The starting design is a nanobody of 124 residues, docked against a gamma-butyrobetaine hydroxylase-like N-terminal domain-containing protein from Bdellovibrionota. All structures and outcomes described here are computed, and none has been measured in the laboratory.

Target sequence: MNVTPTQIGPYSSTEMLVSWNTGEKYAVPYIELRYYCPCASCVDEHTGERTIQRTSISPDIRPTDVQLVGRYAVQIYWSDQHSTGMYHYDRLHELCRKQGRALAQ

Starting nanobody sequence: DVQLVESGGGLVHPGGSLRLSCAASGRTVSIYSMGWFRQAPGKDREFVAAIKMSSGLTYYADSVQGRFTISRDNDKNSVYLQMNSLKPEDTAVYYCAARSRSRFGLAEDDFDYWGRGTQVTVSS

Here is the predicted structure of the unmutated complex.
Amino acid sequence: MNVTPTQIGPYSSTEMLVSWNTGEKYAVPYIELRYYCPCASCVDEHTGERTIQRTSISPDIRPTDVQLVGRYAVQIYWSDQHSTGMYHYDRLHELCRKQGRALAQ
Amino acid sequence: DVQLVESGGGLVHPGGSLRLSCAASGRTVSIYSMGWFRQAPGKDREFVAAIKMSSGLTYYADSVQGRFTISRDNDKNSVYLQMNSLKPEDTAVYYCAARSRSRFGLAEDDFDYWGRGTQVTVSS
């Protein structure tokens, strides 16, 4: 079964709630989602290394919008005007698992 | 200006169901999100549910998750709230809310347009 988000919204002033069709729920820090943006401005296409520094991200970073793209990705619009990253569902789910914390179901 | 008109409120016994409707009308550009808030006597207005009109992405307050379902009809600029397994605690005036600008938050001040409300009473 492919993982798909069923809920996306604010959990706290610094965290996104992401719920999944598996029944999993996560609180994911906005700064982690922003840091791990997959776009070419944030990741070198040849080496796969992150080109963005955590210290360059405002501690007040937050989403201004979230949109589903097709049936496969989430686009997050950030308060620093960054919006080019497409978080494929499997990548977003992995970010939830590794960078977020599981919430009671 | 956008005008929101709610309907479908009423009196129901505990465990019953109601379906609320809200239609947006008037001189409207795009409606990005619509949702429902509620206010019980003596309490602050609280968020219930919202839906993004373009994608159908939803969000529910914890207190209604699994019992209420929000849905949309873009052709009619309308949203619906199916309320099942109603409890006396669900008694409130239910307000439709909408916004024409993209926003992530779900607080009262993140919504631009408000209906006048419809009463839902859950009582024996």
């Amino acid at each position: 079964m492919n993982v798909t988000p069923t809920q996306i919204g604010p959990y706290s002033s610094t965290e996104m709630l992401v719920s999944w069709n598996t029944g999993e729920k996560y609180a994911v820090p906005y700064i982690e989602l922003r840091y791990y943006c997959p776009c070419a401005s944030c990741v070198d296409e040849h080496t796969g290394e992150r080109t963005i520094q955590r210290t360059s991200i405002s501690p007040d970073i937050r989403p201004t919008d979230v949109q589903l793209v097709g049936r496969y990705a989430v686009q997050i619009y950030w308060s620093d005007q960054h919006s080019t990253g497409m978080y494929h569902y499997d990548r977003l789910h992995e970010l939830c698992r590794k960078q977020g914390r599981a919430l009671a179901q | 200006d956008v005008q929101l008109v709610e309907s479908g409120g009423g009196l129901v016994h505990p465990g019953g169901s109601l379906r609320l409707s809200c239609a947006a009308s008037g001189r409207t550009v795009s409606i990005y999100s619509m949702g429902w808030f509620r206010q019980a006597p003596g309490k602050d207005r609280e968020f219930v549910a919202a839906i993004k009109m373009s994608s159908g992405l939803t969000y529910y307050a914890d207190s209604v998750q699994g019992r209420f379902t929000i849905s949309r009809d873009n052709d009619k600029n309308s949203v619906y709230l199916q309320m099942n397994s109603l409890k006396p605690e669900d008694t409130a005036v239910y307000y439709c809310a909408a916004r024409s600008r993209s926003r992530f938050g779900l607080a009262e001040d993140d919504f631009d347009y408000w209906g006048r409300g419809t009463q839902v009473t859950v009582s024996s």

Residues are numbered sequentially along each chain, without an antibody numbering scheme. The binder's CDR2 lies along the target strand that runs from T6 to S12. There, binder L57 rests on I8, while Y59 covers I8, G9, P10 and L17 and hydrogen-bonds to the backbone of P10. The backbone of framework residue Y60 bonds to target Q7, and binder S55 touches target L68.

CDR3 reaches a second target strand, T64 to L68. Binder F104 sits among G9, P10, M16, Y30, P63, T64 and V66, with a backbone hydrogen bond to T64, and binder L106 leans on P10. Target D65 forms a salt bridge with binder K52 and a hydrogen bond with binder S102.

## Mutant 1: G105W

In our computational screen, G105W is predicted to weaken binding greatly. The binder's G105, in CDR3, only grazes target P10, and with tryptophan in its place the model finds no reliable pose. The large ring may be hard to accommodate in this particular design, but there are no new contacts from which to judge. The starting design is kept.

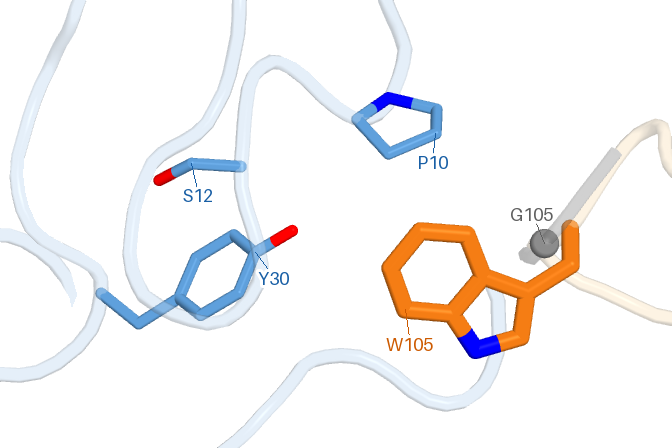
G105W near target P10, S12 and Y30, with the old side chain in gray, the new one in orange and target residues in blue. Throughout, dashed lines are the polar contacts of just the one model drawn; the text follows the consensus of the predictions, so the two can differ.

## Mutant 2: R103A

The modeled complex suggests that R103A tightens binding relative to the starting design. Both arginine and alanine at this CDR3 position make only glancing contact with target T64 and D65, so the contacts do not explain the gain. Possibly a long, flexible side chain that forms no salt bridge is a burden on the loop. R103A is carried forward.

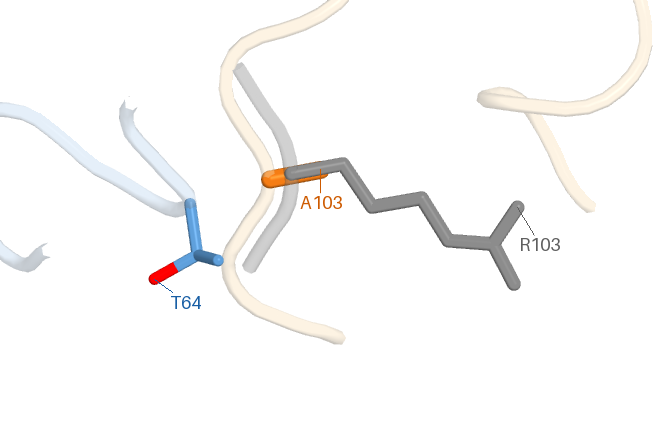
R103A beside target T64.

## Mutant 3: S102Y

If we introduce S102Y, we see much looser predicted binding than in the best design so far. The small CDR3 serine fits against target D65, whereas the tyrosine mutant has no dependable placement on the target. Tyrosine retains a hydroxyl but holds it at the end of a bulky ring, for which there is probably too little room. Serine stays.

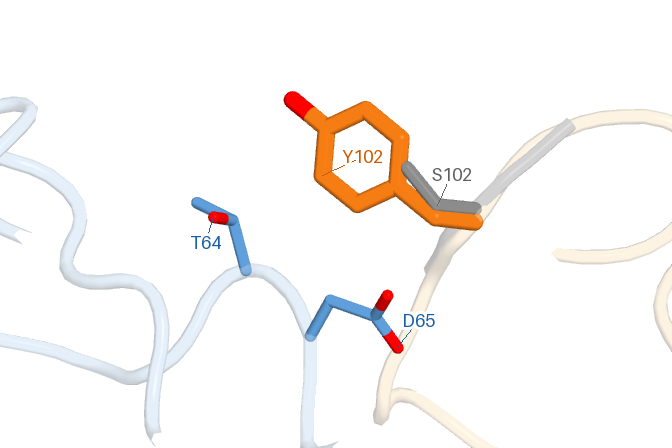
S102Y, laid onto the earlier design's pose, with target T64 and D65.

## Mutant 4: L57V

The binder is altered by L57V, and its predicted grip loosens sharply. In CDR2, L57 makes a hydrophobic contact with target I8; with valine, the complex cannot be modeled with confidence. Valine is also nonpolar, but it is shorter and branches next to the backbone, which suggests that reach and shape matter here. The swap is dropped.

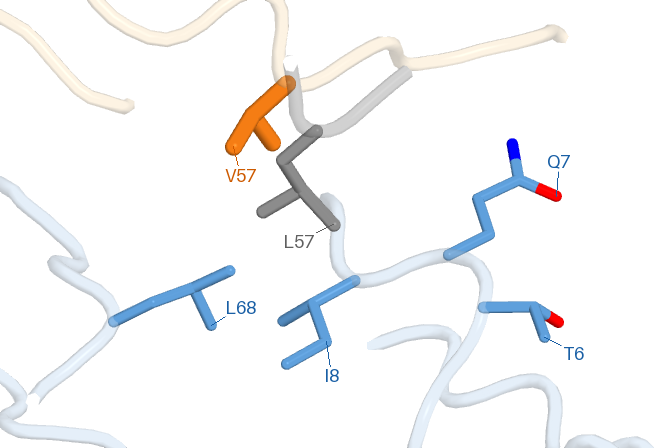
L57V with target T6, Q7, I8 and L68.

## Mutant 5: L57F

The L57F mutant is computed to fall far short of the best design so far. Phenylalanine spreads over target T6, Q7, I8 and L68, where leucine rests on I8, but the backbone hydrogen bond from binder Y60 to target Q7 disappears. The ring may gain its contacts by pushing the neighboring chain out of place. Leucine is retained, having fared better than both a smaller and a larger hydrophobic residue.

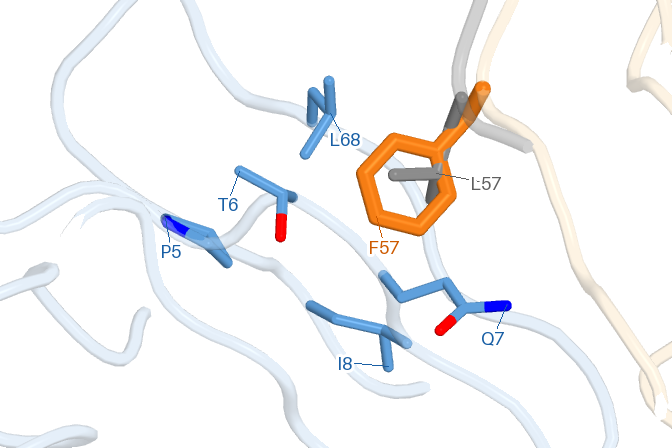
L57F with target P5, T6, Q7, I8 and L68.

## Mutant 6: Y59A

Modeled with the target, the Y59A mutant appears to be a weaker binder. In the best design so far, this CDR2 tyrosine lies across target Q7, I8, G9, P10 and L17 and hydrogen-bonds to the P10 backbone. Alanine merely brushes Q7 and I8. Losing both the flat packing surface and the hydroxyl is the likely cost, and Y59 stays.

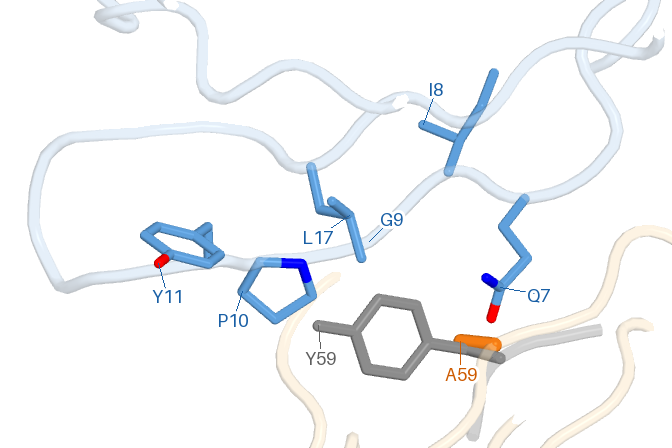
Y59A with target residues Q7 to Y11 and L17.

## Mutant 7: T58I+G105W

In the screen, T58I+G105W is predicted to strengthen binding. In CDR2, T58 hardly meets target T6, Q7 and I8, whereas I58 forms a backbone-to-backbone hydrogen bond with I8, as paired strands do. In CDR3, W105 replaces glycine's faint contact with packing against target P10, Y30 and R62 and a hydrogen bond to the P63 backbone. Binder F104 also comes to rest on target D65.

The same tryptophan fares badly in mutant 1, which lacks both R103A and T58I, so its effect appears to depend on the surrounding sequence. This comparison cannot divide the credit between the two swaps, and both are carried forward.

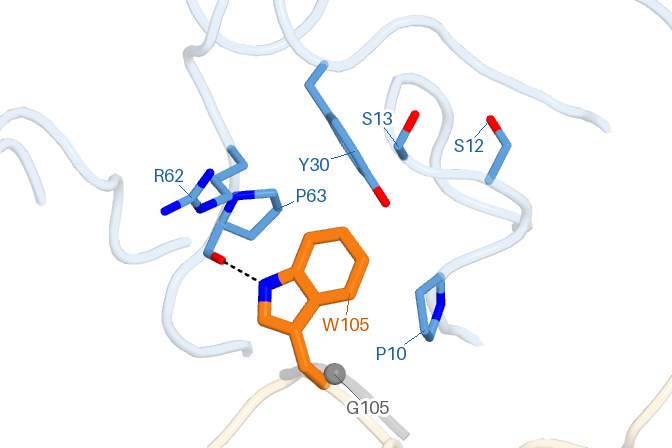
The G105W swap of this mutant, with target P10, S12, S13, Y30, R62 and P63.

## Mutant 8: L106M

The modeled complex suggests that L106M leaves binding about the same as in the best design so far. Methionine lies against target P10 just as leucine does, so either nonpolar chain seems adequate at this CDR3 position. A hydrogen bond also appears between binder Y32 and target D65, without any clear benefit. Leucine is kept.

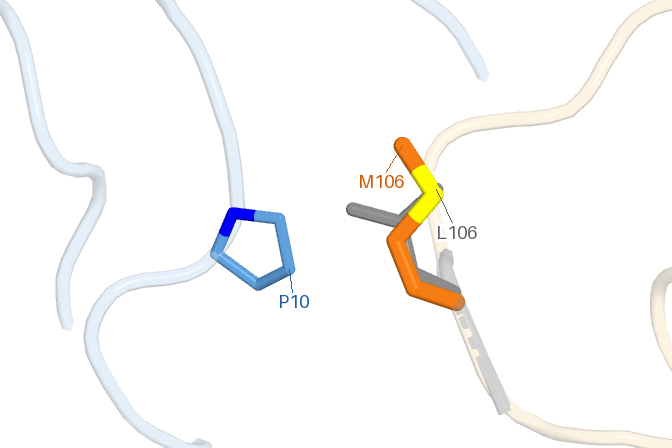
L106M beside target P10.

## Mutant 9: Y32N

If we introduce Y32N, we see tighter predicted binding. Neither tyrosine nor asparagine at this CDR1 position keeps a steady contact with the target, so the interface offers no direct explanation. The smaller polar residue might help the neighboring loops settle, although that is conjecture. Y32N joins R103A, T58I and G105W in the best design so far.

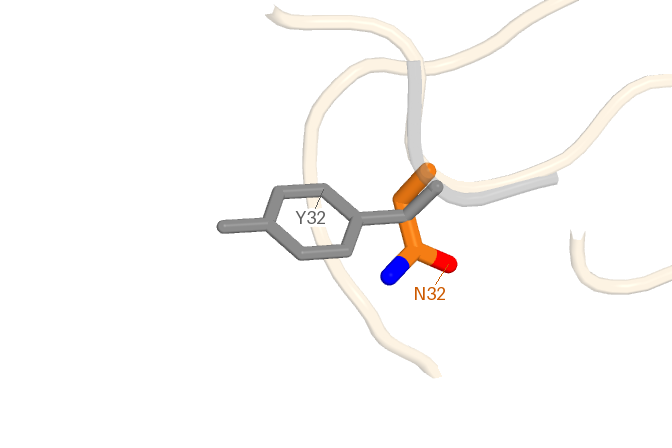
Y32N, with no target residue close enough to be drawn.

## Mutant 10: F104V

The binder is altered by F104V, and its computed hold on the target is greatly loosened. The F104 ring occupies the site formed by target G9, P10, M16, Y30 and the stretch from P63 to V66, while its backbone bonds to T64. The valine mutant yields no trustworthy pose, probably because so short a side chain cannot span this largely nonpolar site. Phenylalanine stays.

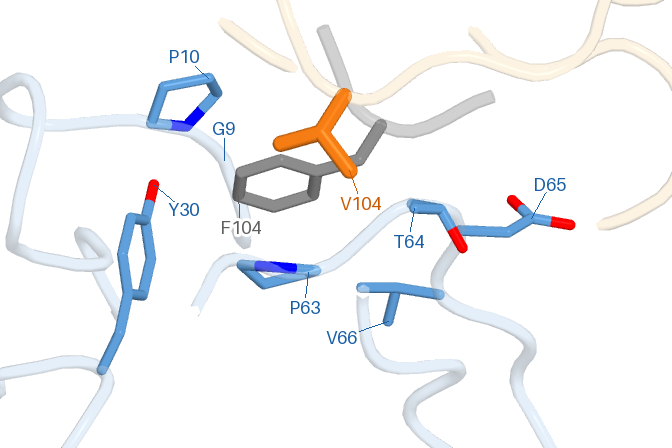
F104V with target G9, P10, Y30 and P63 to V66.

## Mutant 11: L106V

The L106V mutant roughly matches the best design so far in predicted binding. The shorter valine gives up leucine's contact with target P10 and finds no lasting replacement. Taken with the methionine result, this suggests that binder position 106 contributes little, perhaps because Y59, F104 and W105 already cover the proline. The swap is not adopted.

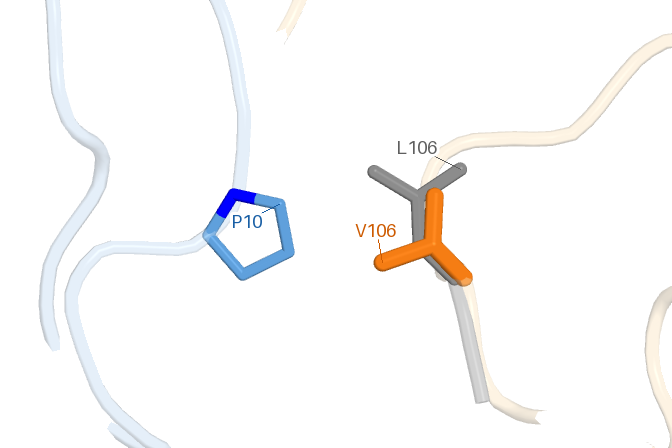
L106V beside target P10.

## Mutant 12: W105V

In complex with the target, the W105V mutant is modeled as a far weaker binder. Valine keeps none of tryptophan's packing on target P10, Y30 and R62, nor its hydrogen bond to P63. The loss spreads, as binder Y59 leaves target I8 and binder L106 leaves P10. In this background the indole seems to support the wider interface, and it is retained.

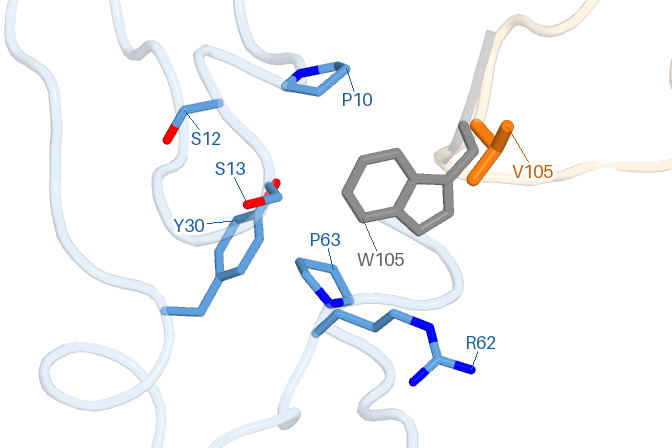
W105V with target P10, S12, S13, Y30, R62 and P63.

## Mutant 13: W105D

Our screen predicts that W105D weakens binding. Aspartate only skims target P10 and forms no salt bridge with target R62, despite their opposite charges. Binder S102 now packs against target D65 but loses its hydrogen bond to it. The drop is smaller than with valine, for reasons the contacts leave unclear, but both results suggest that this patch favors a broad ring. W105 stays.

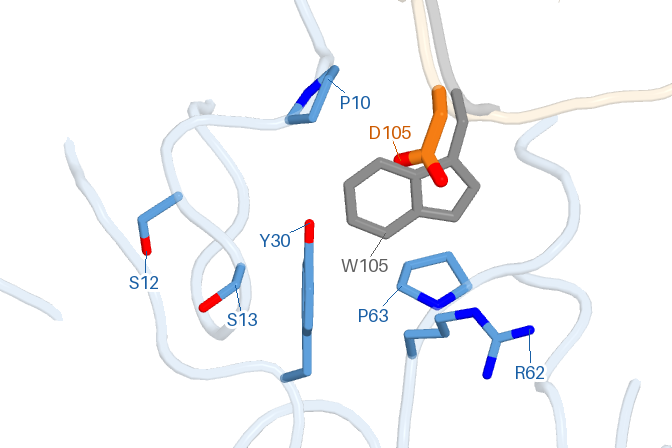
W105D with target P10, S12, S13, Y30, R62 and P63.

## Mutant 14: F104L

The modeling suggests that F104L loosens binding severely compared with the best design so far. Leucine is closer than valine to phenylalanine in size, yet again no convincing complex emerges. Hydrophobicity alone thus seems insufficient between target P10, M16 and V66, where the length and flat face of the ring probably matter. The swap is discarded.

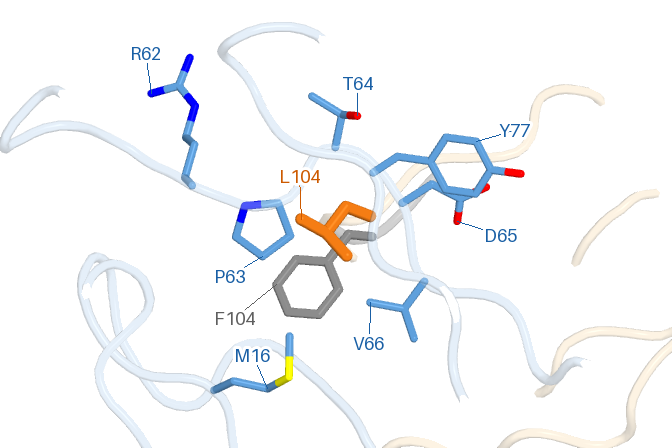
F104L, laid onto the earlier design's pose, with target M16, R62 to V66 and Y77.

## Mutant 15: Y59R

If we introduce Y59R, predicted binding becomes much looser. The tyrosine's packing along the target strand and its bond to the P10 backbone give way to a complex that the model cannot place with assurance. Arginine can donate hydrogen bonds, but it is flexible and charged, and likely ill suited to target I8, P10 and L17. As with alanine, the ring appears to be missed, and Y59 is kept.

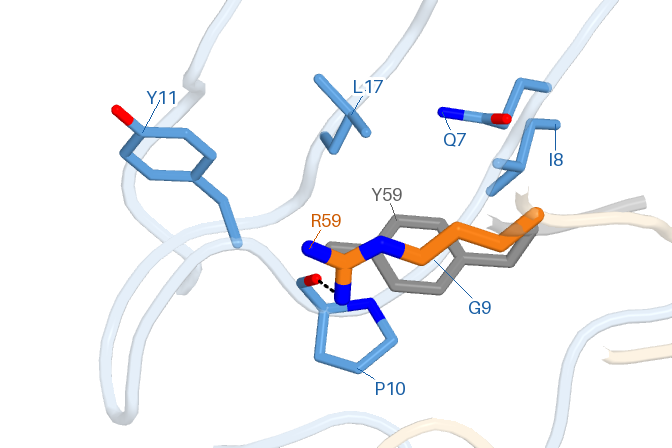
Y59R with target residues Q7 to Y11 and L17.

## Mutant 16: I58V

The binder is altered by I58V, and its predicted grip stays about as it was. Valine preserves the backbone hydrogen bond with target I8, and both it and binder L57 now pack against target Q7. Isoleucine and valine are nonpolar residues that favor extended strands, so either may serve if the main requirement is backbone pairing. I58 remains.

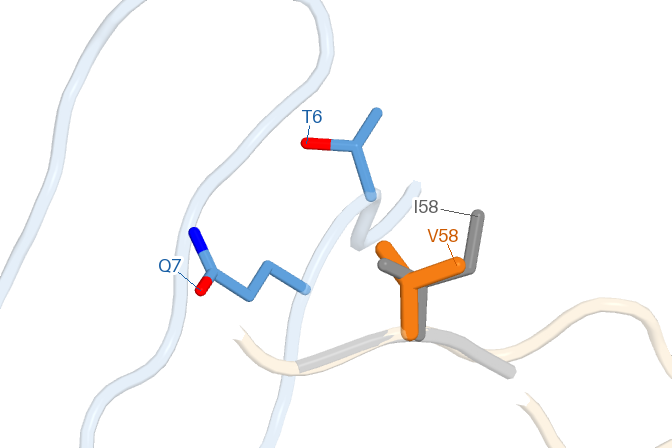
I58V with target T6 and Q7.

## Mutant 17: F104D

The F104D mutant is predicted to perform far below the best design so far. Like valine and leucine, aspartate leaves the binder without a credible pose. It removes the ring and would put a negative charge among nonpolar target residues such as P10, M16 and V66, probably an additional penalty. F104 is retained.

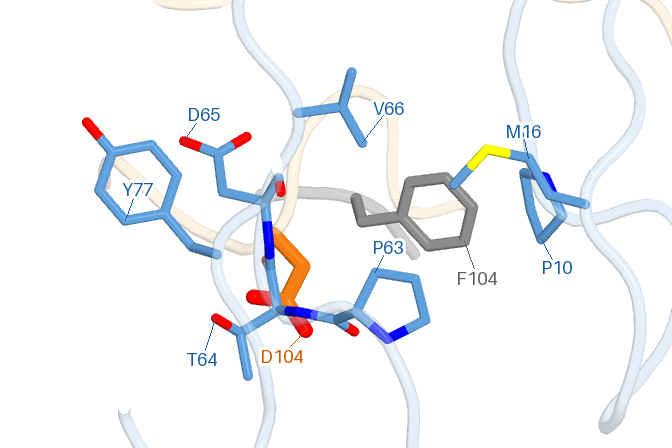
F104D, laid onto the earlier design's pose, with target P10, M16, P63 to V66 and Y77.

## Mutant 18: K52Y

Modeled against the target, the K52Y mutant appears to bind much more weakly. The CDR2 lysine forms a salt bridge with target D65, whereas tyrosine makes no sustained contact, and binder Y59 also loses its packing on target I8. A neutral ring apparently cannot stand in for the charge pair, and may disturb the rest of CDR2. Lysine stays.

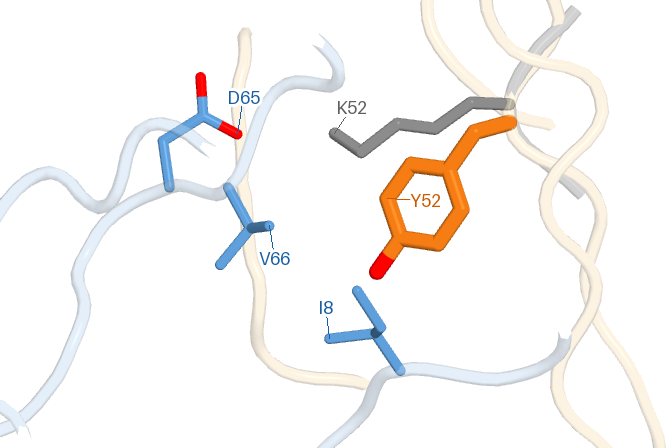
K52Y with target I8, D65 and V66.

## The final design and the target's preferences

The best design overall is mutant 9, which carries Y32N+T58I+R103A+G105W. It is predicted to bind far better than the starting design, and its interface is modeled with confidence.

Final nanobody sequence: DVQLVESGGGLVHPGGSLRLSCAASGRTVSINSMGWFRQAPGKDREFVAAIKMSSGLIYYADSVQGRFTISRDNDKNSVYLQMNSLKPEDTAVYYCAARSRSAFWLAEDDFDYWGRGTQVTVSS

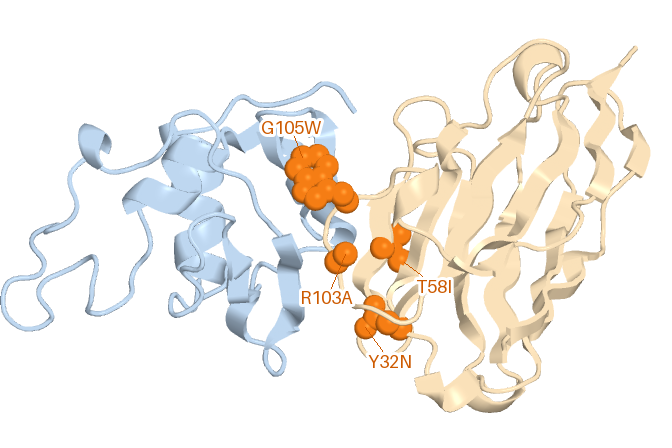
The whole final complex, with the target in pale blue, the binder in pale orange and the side chains that differ from the start as orange spheres.

The predictions favor a binder that surrounds target P10 with aromatic rings. F104 fills the site between the two target strands, Y59 covers the stretch from Q7 to P10, and W105 lies against P10, Y30 and R62, although tryptophan is favored only in designs that also carry R103A and T58I. Along the first strand, the models prefer leucine at binder position 57 and accept isoleucine or valine at 58, whose backbone pairs with target I8. The binder's Y60 backbone bonds to target Q7, and its framework Q65 bonds to target Q7 and K25. Target D65 is best served by the positive charge of K52 and the small hydroxyl side chain of S102.

Binder position 106 tolerates leucine, methionine or valine, while alanine at 103 and asparagine at 32 are favored for reasons the contacts do not reveal. The predictions argue against replacing any of the three rings with an aliphatic or charged residue, shortening L57, or putting a bulky ring at 52, 57 or 102. Extra contacts alone are a poor guide, particularly when they come at the expense of a backbone hydrogen bond.